Side-chain swaps in a minibinder against an AraC family ligand binding domain

The target is an AraC family ligand binding domain-containing protein from Gammaproteobacteria.

Target sequence: MARRIAVRPLYSMLFYQTMGIRNSSMKFTDQALSHNLVAYAKDYPHGTVEAEHSHRCAQLLHSLSGVIRIETAQGSWVIPPSKGMWIPAGVPHSLHISGAVKVRTLFVDPLARADLPNRCTVVDISLLLKALIVEAINVPLERPIGSRDERIIELILDELRRLKGLSFYAPTPTSADLKQLCHDISQRIA

Starting binder sequence: SDEEMVEHLRAFLQKLAALGPNKPMSPEDVARMRAAGEELLRKMVAADGKSVSEEDLAEFRRRIARYGDEITALQFGMVFMSFLFELLDR

Structure prediction before any mutation:
């Protein structure tokens, strides 16, 4: 029945308006808020820095190749291709690219599932989830109910609910902290 | 009616926002908003011609509890909204 589809955007907008959520990105990430999830692909050359930003949607950051360093107020993480990083809605972060990197990311409506991760965490990207992320790059925003495209998005959302944080995968120190640590070690060896 | 449900939802969300969206909720506020949320779930799902079981409400309570003592009003609201959508999508 069309009623169920029609009320979801209205209720979601009421929620975001009432809770006063701010978003530094207005355009492409807003699509996730109305469509559960949007996949995005961008290739970065070595040395790229994406300035600190935040958005209303949550994010699963992943790369097909290369290594990404992600900086937040909680610390810095270095993410190889077998891992991803979950970034909850509203958390400020910046990206620092070493080597050529093929970023494949999901922007996720935090209302799409009730039990999505609630803090920055490093996660394993299963073979299934990786394939789904790649497929989702080509999935259009407008998806008929019951279509293959909708089922791809729904399966991704179910896989996101199963993400397990790596509790022993501690944050890497920031660039300044790392440089200081390397200096301290060099002094002790000499 | 749809307008009536929108007004009920608005009132509930306004109570949540008044607690400070990014501040941890007190245990008393969690209990109050949880009870109000359960009542609203029943009302909105009934308006869609469906019902909410006690098992559904137990699951809602478990999802809230997963956040522990640090749950914020924003997190509470996100759990409520996503659970409402799950029930409406049945």
């Amino acid at each position: 029945m069309a009623r169920r589809i029609a009320v979801r955007p209205l209720y979601s907008m009421l929620f975001y308006q009432t809770m006063g959520i701010r978003n530094s990105s207005m355009k492409f990430t807003d699509q996730a808020l109305s469509h559960n999830l949007v996949a995005y692909a961008k290739d970065y050359p070595h040395g790229t820095v994406e300035a600190e930003h935040s958005h209303r949607c949550a994010q699963l950051l992943h790369s097909l190749s290369g290594v990404i360093r992600i900086e937040t107020a909680q610390g810095s993480w270095v993410i190889p291709p077998s891992k991803g990083m979950w970034i909850p809605a509203g958390v400020p972060h910046s990206l620092h690219i070493s080597g050529a990197v093929k970023v494949r990311t999901l922007f996720v409506d935090p209302l799409a599932r009730a039990d999505l991760p609630n803090r920055c965490t490093v996660v394993d990207i299963s073979l299934l989830l990786k394939a789904l992320i790649v497929e989702a790059i080509n999935v259009p925003l407008e998806r008929p109910i019951g279509s293959r495209d909708e089922r791809i998005i729904e399966l991704i959302l179910d896989e996101l609910r199963r993400l397990k944080g790596l509790s022993f995968y501690a944050p890497t120190p920031t660039s300044a902290d790392l440089k200081q640590l390397c200096h301290d070690i060099s002094q002790r060896i000499a | 009616s749809d307008e009536e449900m929108v007004e009920h939802l608005r009132a509930f969300l306004q109570k949540l926002a008044a607690l400070g969206p990014n501040k941890p909720m007190s245990p008393e506020d969690v209990a109050r908003m949880r009870a109000a949320g359960e009542e609203l779930l029943r009302k909105m799902v009934a308006a869609d011609g469906k019902s909410v079981s006690e098992e559904d409400l137990a699951e809602f309570r478990r999802r809230i509890a997963r956040y522990g003592d640090e749950i914020t009003a924003l997190q509470f609201g996100m759990v409520f909204m996503s659970f409402l959508f799950e029930l409406l999508d049945r």

All structures and outcomes described here are computed predictions rather than experimental measurements.

The first mutant carries M81F, and the modelled interface deteriorates sharply. In the starting binder, which remains the parent, M81 in helix 4 lies against target Y11, F15 and L111. With phenylalanine there, no reliable binding pose emerges. A flexible methionine can probably adapt to this hydrophobic site in a way that a rigid ring cannot.

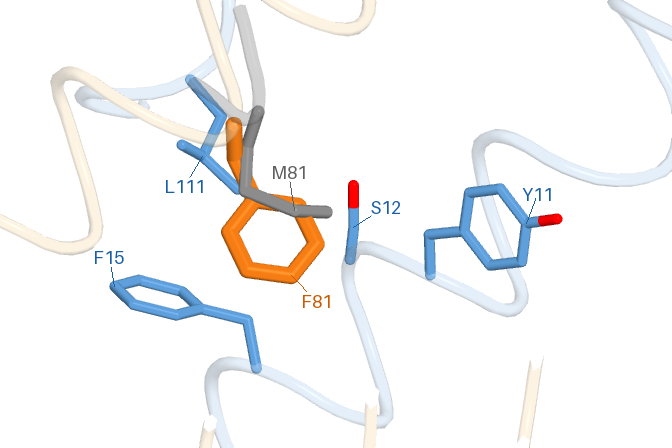
Binder swap M81F, with the old side chain in gray, the new one in orange, and target Y11, S12, F15 and L111 in blue. These views use one predicted model apiece and draw its polar contacts as dashes; some don't hold up in repeat predictions, and the text doesn't count them.

With S1M and N22D, the modelled interface improves, and this mutant becomes the parent. Serine at the binder's N-terminus has no lasting partner, whereas methionine reaches target L10, plausibly adding hydrophobic burial. Loop residue 22 makes no consistent contact in either form here. The two contributions cannot be separated.

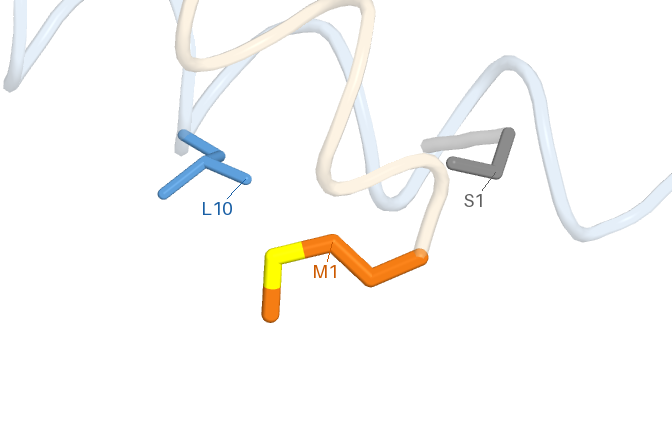
Binder swap S1M beside target L10, with the old binder superposed on the new pose.

R66D, in helix 3, improves the modelled interface and is carried forward. The arginine only grazes target D115 and N118, and the aspartate only grazes target Q74. Nearby, binder Y67 now rests on target A89 and hydrogen-bonds to its backbone, while binder R62 comes close to target R119. Replacing a positive charge with a negative one may make this helix more compatible with that basic neighborhood.

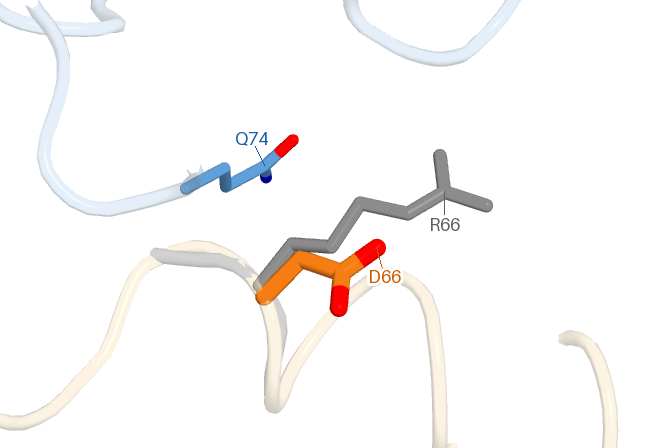
Binder swap R66D near target Q74, with the old binder superposed on the new pose.

Combining S82P and D89E in helix 4 improves the modelled interface, giving a new parent. Serine skims target P110 and L111, while the nonpolar proline ring sits against L111. D89 pairs with target R4 and touches A114; the longer glutamate forms a salt bridge with target R8 instead. Binder Q14 also gains target T18, although binder Y67 stops packing against target A89. Either swap could account for the benefit.

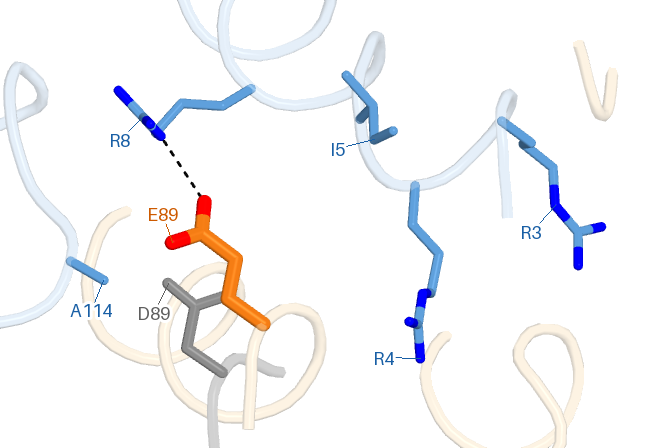
Binder swap D89E with target R3, R4, I5, R8 and A114.

The mutant with R10Q and P21D shows a large deterioration of the modelled interface and is discarded. In helix 1, R10 lies across target L14, a contact the shorter glutamine does not keep. Loop residue P21 covers target M19, but aspartate only brushes M19 and G20. Binder L74 also loses target M19 and R56, and a salt bridge that binder D22 makes with R56 in the parent disappears. Both swaps seem to strip nonpolar cover from the target helix.

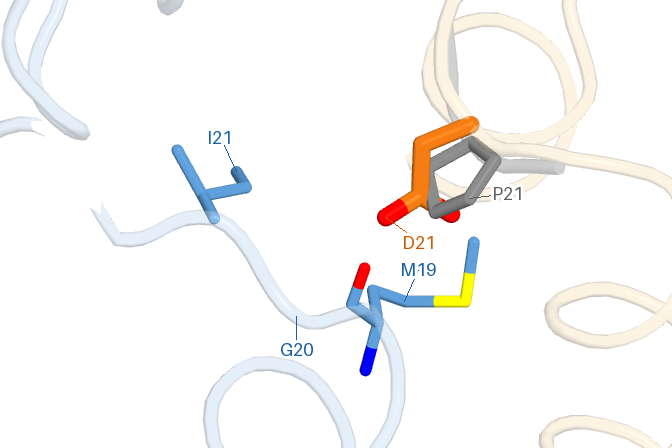
Binder swap P21D near target M19, G20 and I21, with the old binder superposed on the new pose.

V6L leaves the modelled interface essentially unchanged, so the parent stays. Valine in helix 1 sits at the fringe of target L10, Y11 and L14. Leucine packs against Y11, but binder M1 and Q14 lose target L10 and T18, respectively, which may cancel the gain.

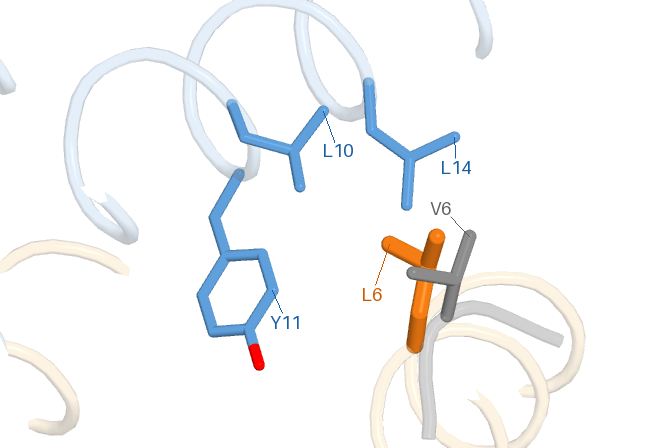
Binder swap V6L with target L10, Y11 and L14.

When L74W and M78Y are introduced into helix 4, the modelled interface deteriorates, and neither is kept. Tryptophan retains the leucine's contacts with target M19, I21 and R56 but trades F15 for Y16. Tyrosine retains the methionine's contacts with target F15, Y16 and P110, exchanges L33 for A89, and hydrogen-bonds to the R56 backbone. Farther along the helix, binder F85 loses target L111 and A114, suggesting that the added bulk disturbs how the helix sits.

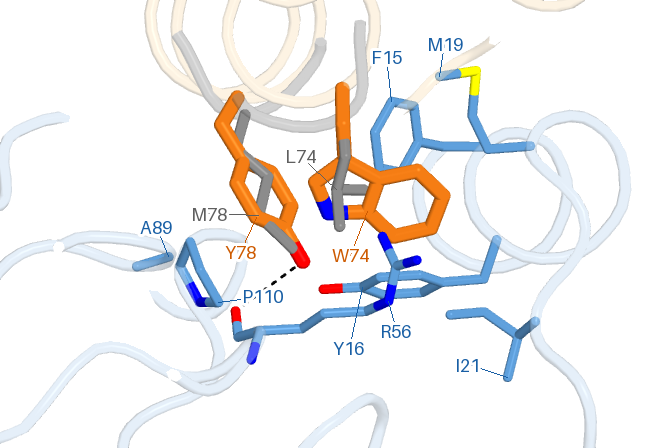
Binder swaps M78Y and L74W with target F15, Y16, M19, I21, R56, A89 and P110.

The modelled interface deteriorates with M78W and P82L, and the parent is retained. W78 hydrogen-bonds to target Y16 and reaches A89 and L111, but gives up the methionine's contact with L33. L82 extends beyond the proline's partner, target L111, to R113 and A114. Meanwhile, binder L74 loses target M19 and R56, and binder F85 loses target L111. Again, larger side chains appear to make local contacts at their neighbors' expense.

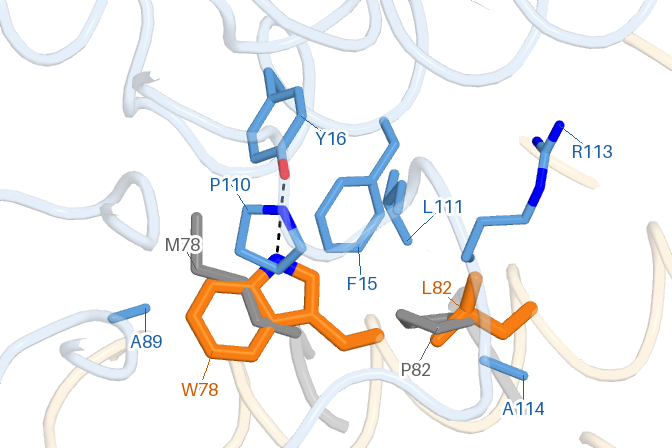
Binder swaps M78W and P82L with target F15, Y16, A89, P110, L111, R113 and A114.

Pairing R62Q with F85L makes the modelled interface deteriorate markedly, so both are dropped. Glutamine in helix 3 removes a positive charge close to target R119, which would ordinarily help. In helix 4, however, F85 spans target R8, Y11, L111 and A114, and leucine reaches only the first two. Losing that span is the likelier cause, though it is not tested alone.

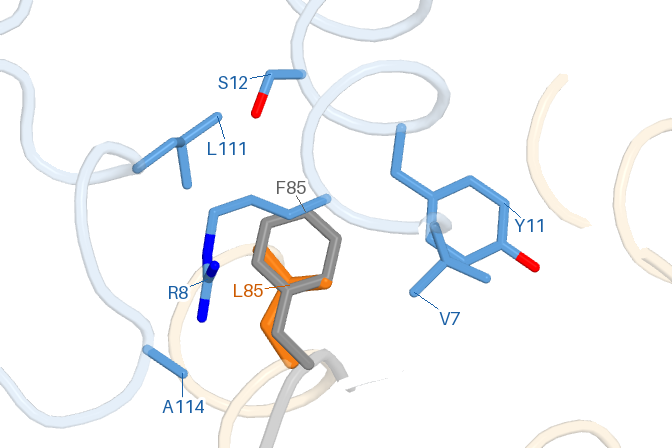
Binder swap F85L with target V7, R8, Y11, S12, L111 and A114.

For Y67H, the modelled interface holds about steady, and the swap is not adopted. In the parent, this helix 3 tyrosine has only glancing contact with target P88, A89 and V91; histidine settles against target N118. Binder R63 and D66 gain hydrogen bonds, while binder Q14, L74 and F85 each lose a contact, in what looks like an even exchange.

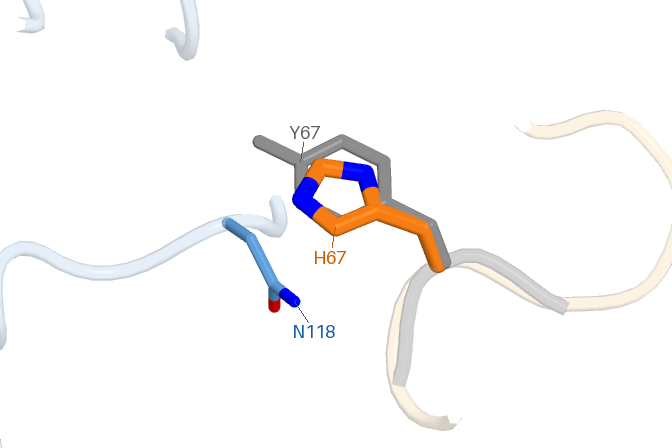
Binder swap Y67H beside target N118, with the old binder superposed on the new pose.

V6T together with M78D brings a steep deterioration of the modelled interface, leaving the parent in place. Threonine is as peripheral as valine. Aspartate forms a salt bridge with target R56 and still touches P110, but abandons the methionine's contacts with F15, Y16 and L33. Binder D22 also loses its own bridge to target R56. The new ion pair probably cannot repay the cost of putting a charge in a largely hydrophobic site.

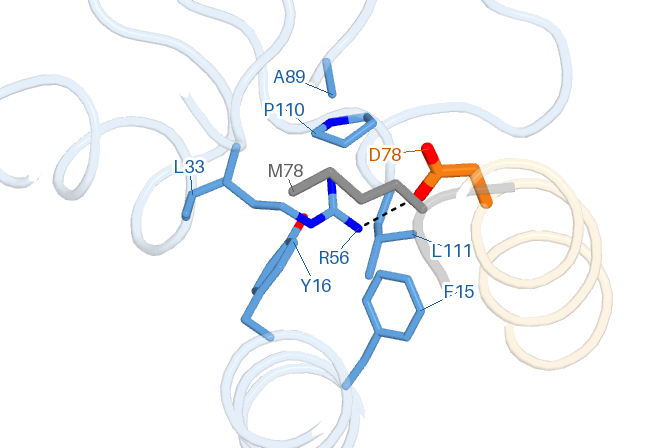
Binder swap M78D with target F15, Y16, L33, R56, A89, P110 and L111.

With D2Q and E86R, the modelled interface improves, and the mutant takes over as parent. In helix 1, a salt bridge from D2 to target R3 gives way to faint contact with target Y11. In helix 4, E86 rests on target A114, whereas arginine lies near the like-charged target K164. Binder M1 loses target L10. These changes do not explain the gain, although a new hydrogen bond from binder Q75 to the backbone of target A89 may contribute.

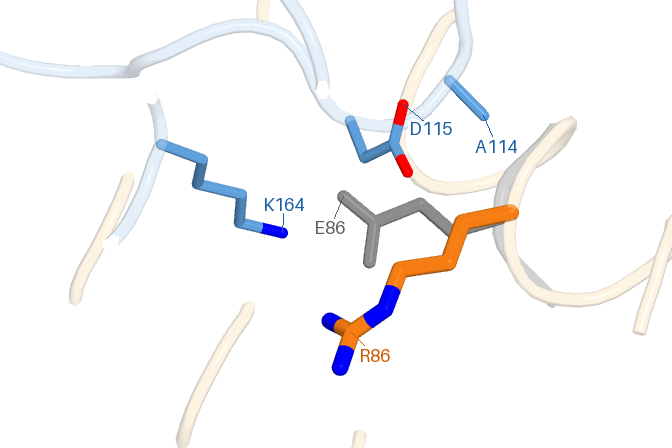
Binder swap E86R with target A114, D115 and K164.

The modelled interface deteriorates severely with L9F and D22G, which are not retained. Phenylalanine in helix 1 meets the same target residues as leucine, Y11 and L14, but neighboring binder R10 loses L14. Glycine removes the salt bridge from D22 to target R56 and may loosen the loop. A bridge that binder D66 makes with target R119 in this parent also breaks. Crowding, lost charge pairing or both could be responsible.

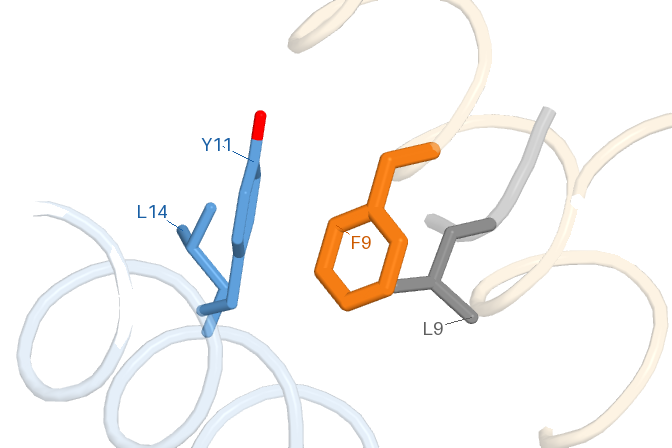
Binder swap L9F with target Y11 and L14.

P21M and D48E produce no appreciable change in the modelled interface, and the parent stands. Methionine keeps the proline's contact with target M19 and adds I21 and R56. In helix 2, glutamate fails to hold the salt bridge that D48 makes with target R4, and binder M78 loses target Y16. The effects may offset each other, or each may be small.

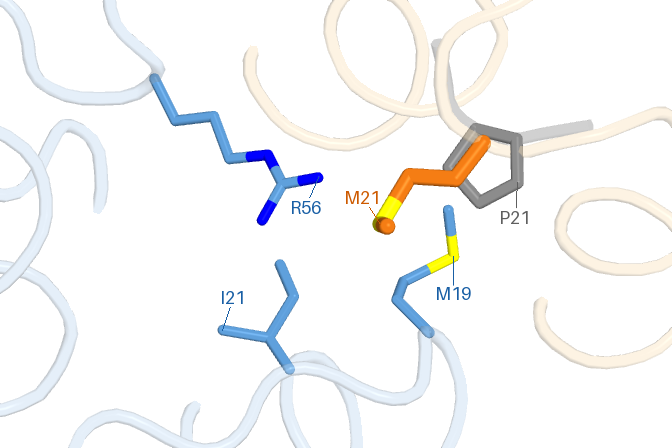
Binder swap P21M with target M19, I21 and R56.

A17L with D66E causes the modelled interface to deteriorate greatly, and the mutant is set aside. Leucine in helix 1 touches target M19, as alanine does, but binder P21 loses M19 and binder M78 loses target Y16 and L33. Glutamate lies against target N118 and R119 without the aspartate's salt bridge to R119. Both positions may require a short side chain, though the pair cannot show which matters more.

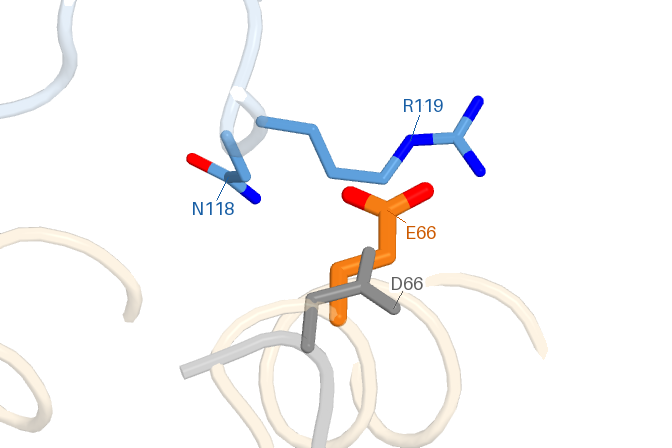
Binder swap D66E with target N118 and R119.

The best design overall is the D2Q and E86R mutant, which also inherits S1M, N22D, R66D, S82P and D89E. Its modelled interface is confidently predicted and greatly improved over the start.

Final binder sequence: MQEEMVEHLRAFLQKLAALGPDKPMSPEDVARMRAAGEELLRKMVAADGKSVSEEDLAEFRRRIADYGDEITALQFGMVFMPFLFRLLER

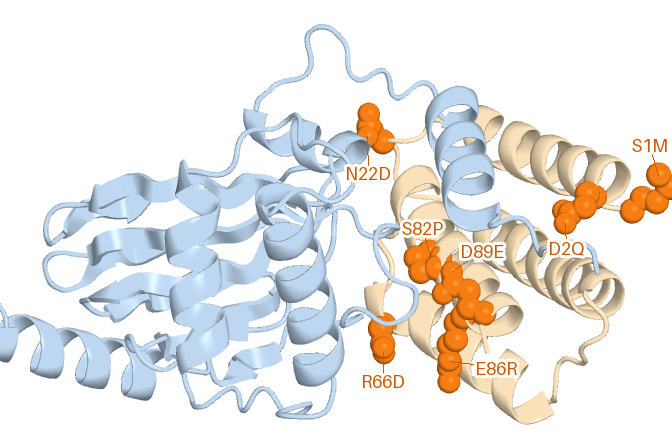
The final complex, with the target in pale blue, the binder in pale orange, and side chains that differ from the start as orange spheres.

For this target, the predictions favor closely fitted nonpolar side chains over target Y11, L14, F15, M19 and L111. Binder helix 1 supplies L9, L13, L16, a small A17 and the long stem of R10, followed by a nonpolar loop residue at 21. Helix 4 supplies L74, flexible methionines at 78 and 81, a compact P82, and an aromatic F85 that links target Y11 to L111. Around this core, they favor acidic residues facing target arginines: D22 with R56, D66 with R119, and E89 with R8. Binder positions 6 and 67 tolerate the modest swaps tested alone.

The predictions disfavor phenylalanine at binder position 81 most directly. From paired swaps, and so less certainly, they also disfavor rings at 9, 74 and 78, a larger residue at 17, a smaller one at 85, aspartate at 21 or 78, and changes that break the salt bridges at 22 and 66.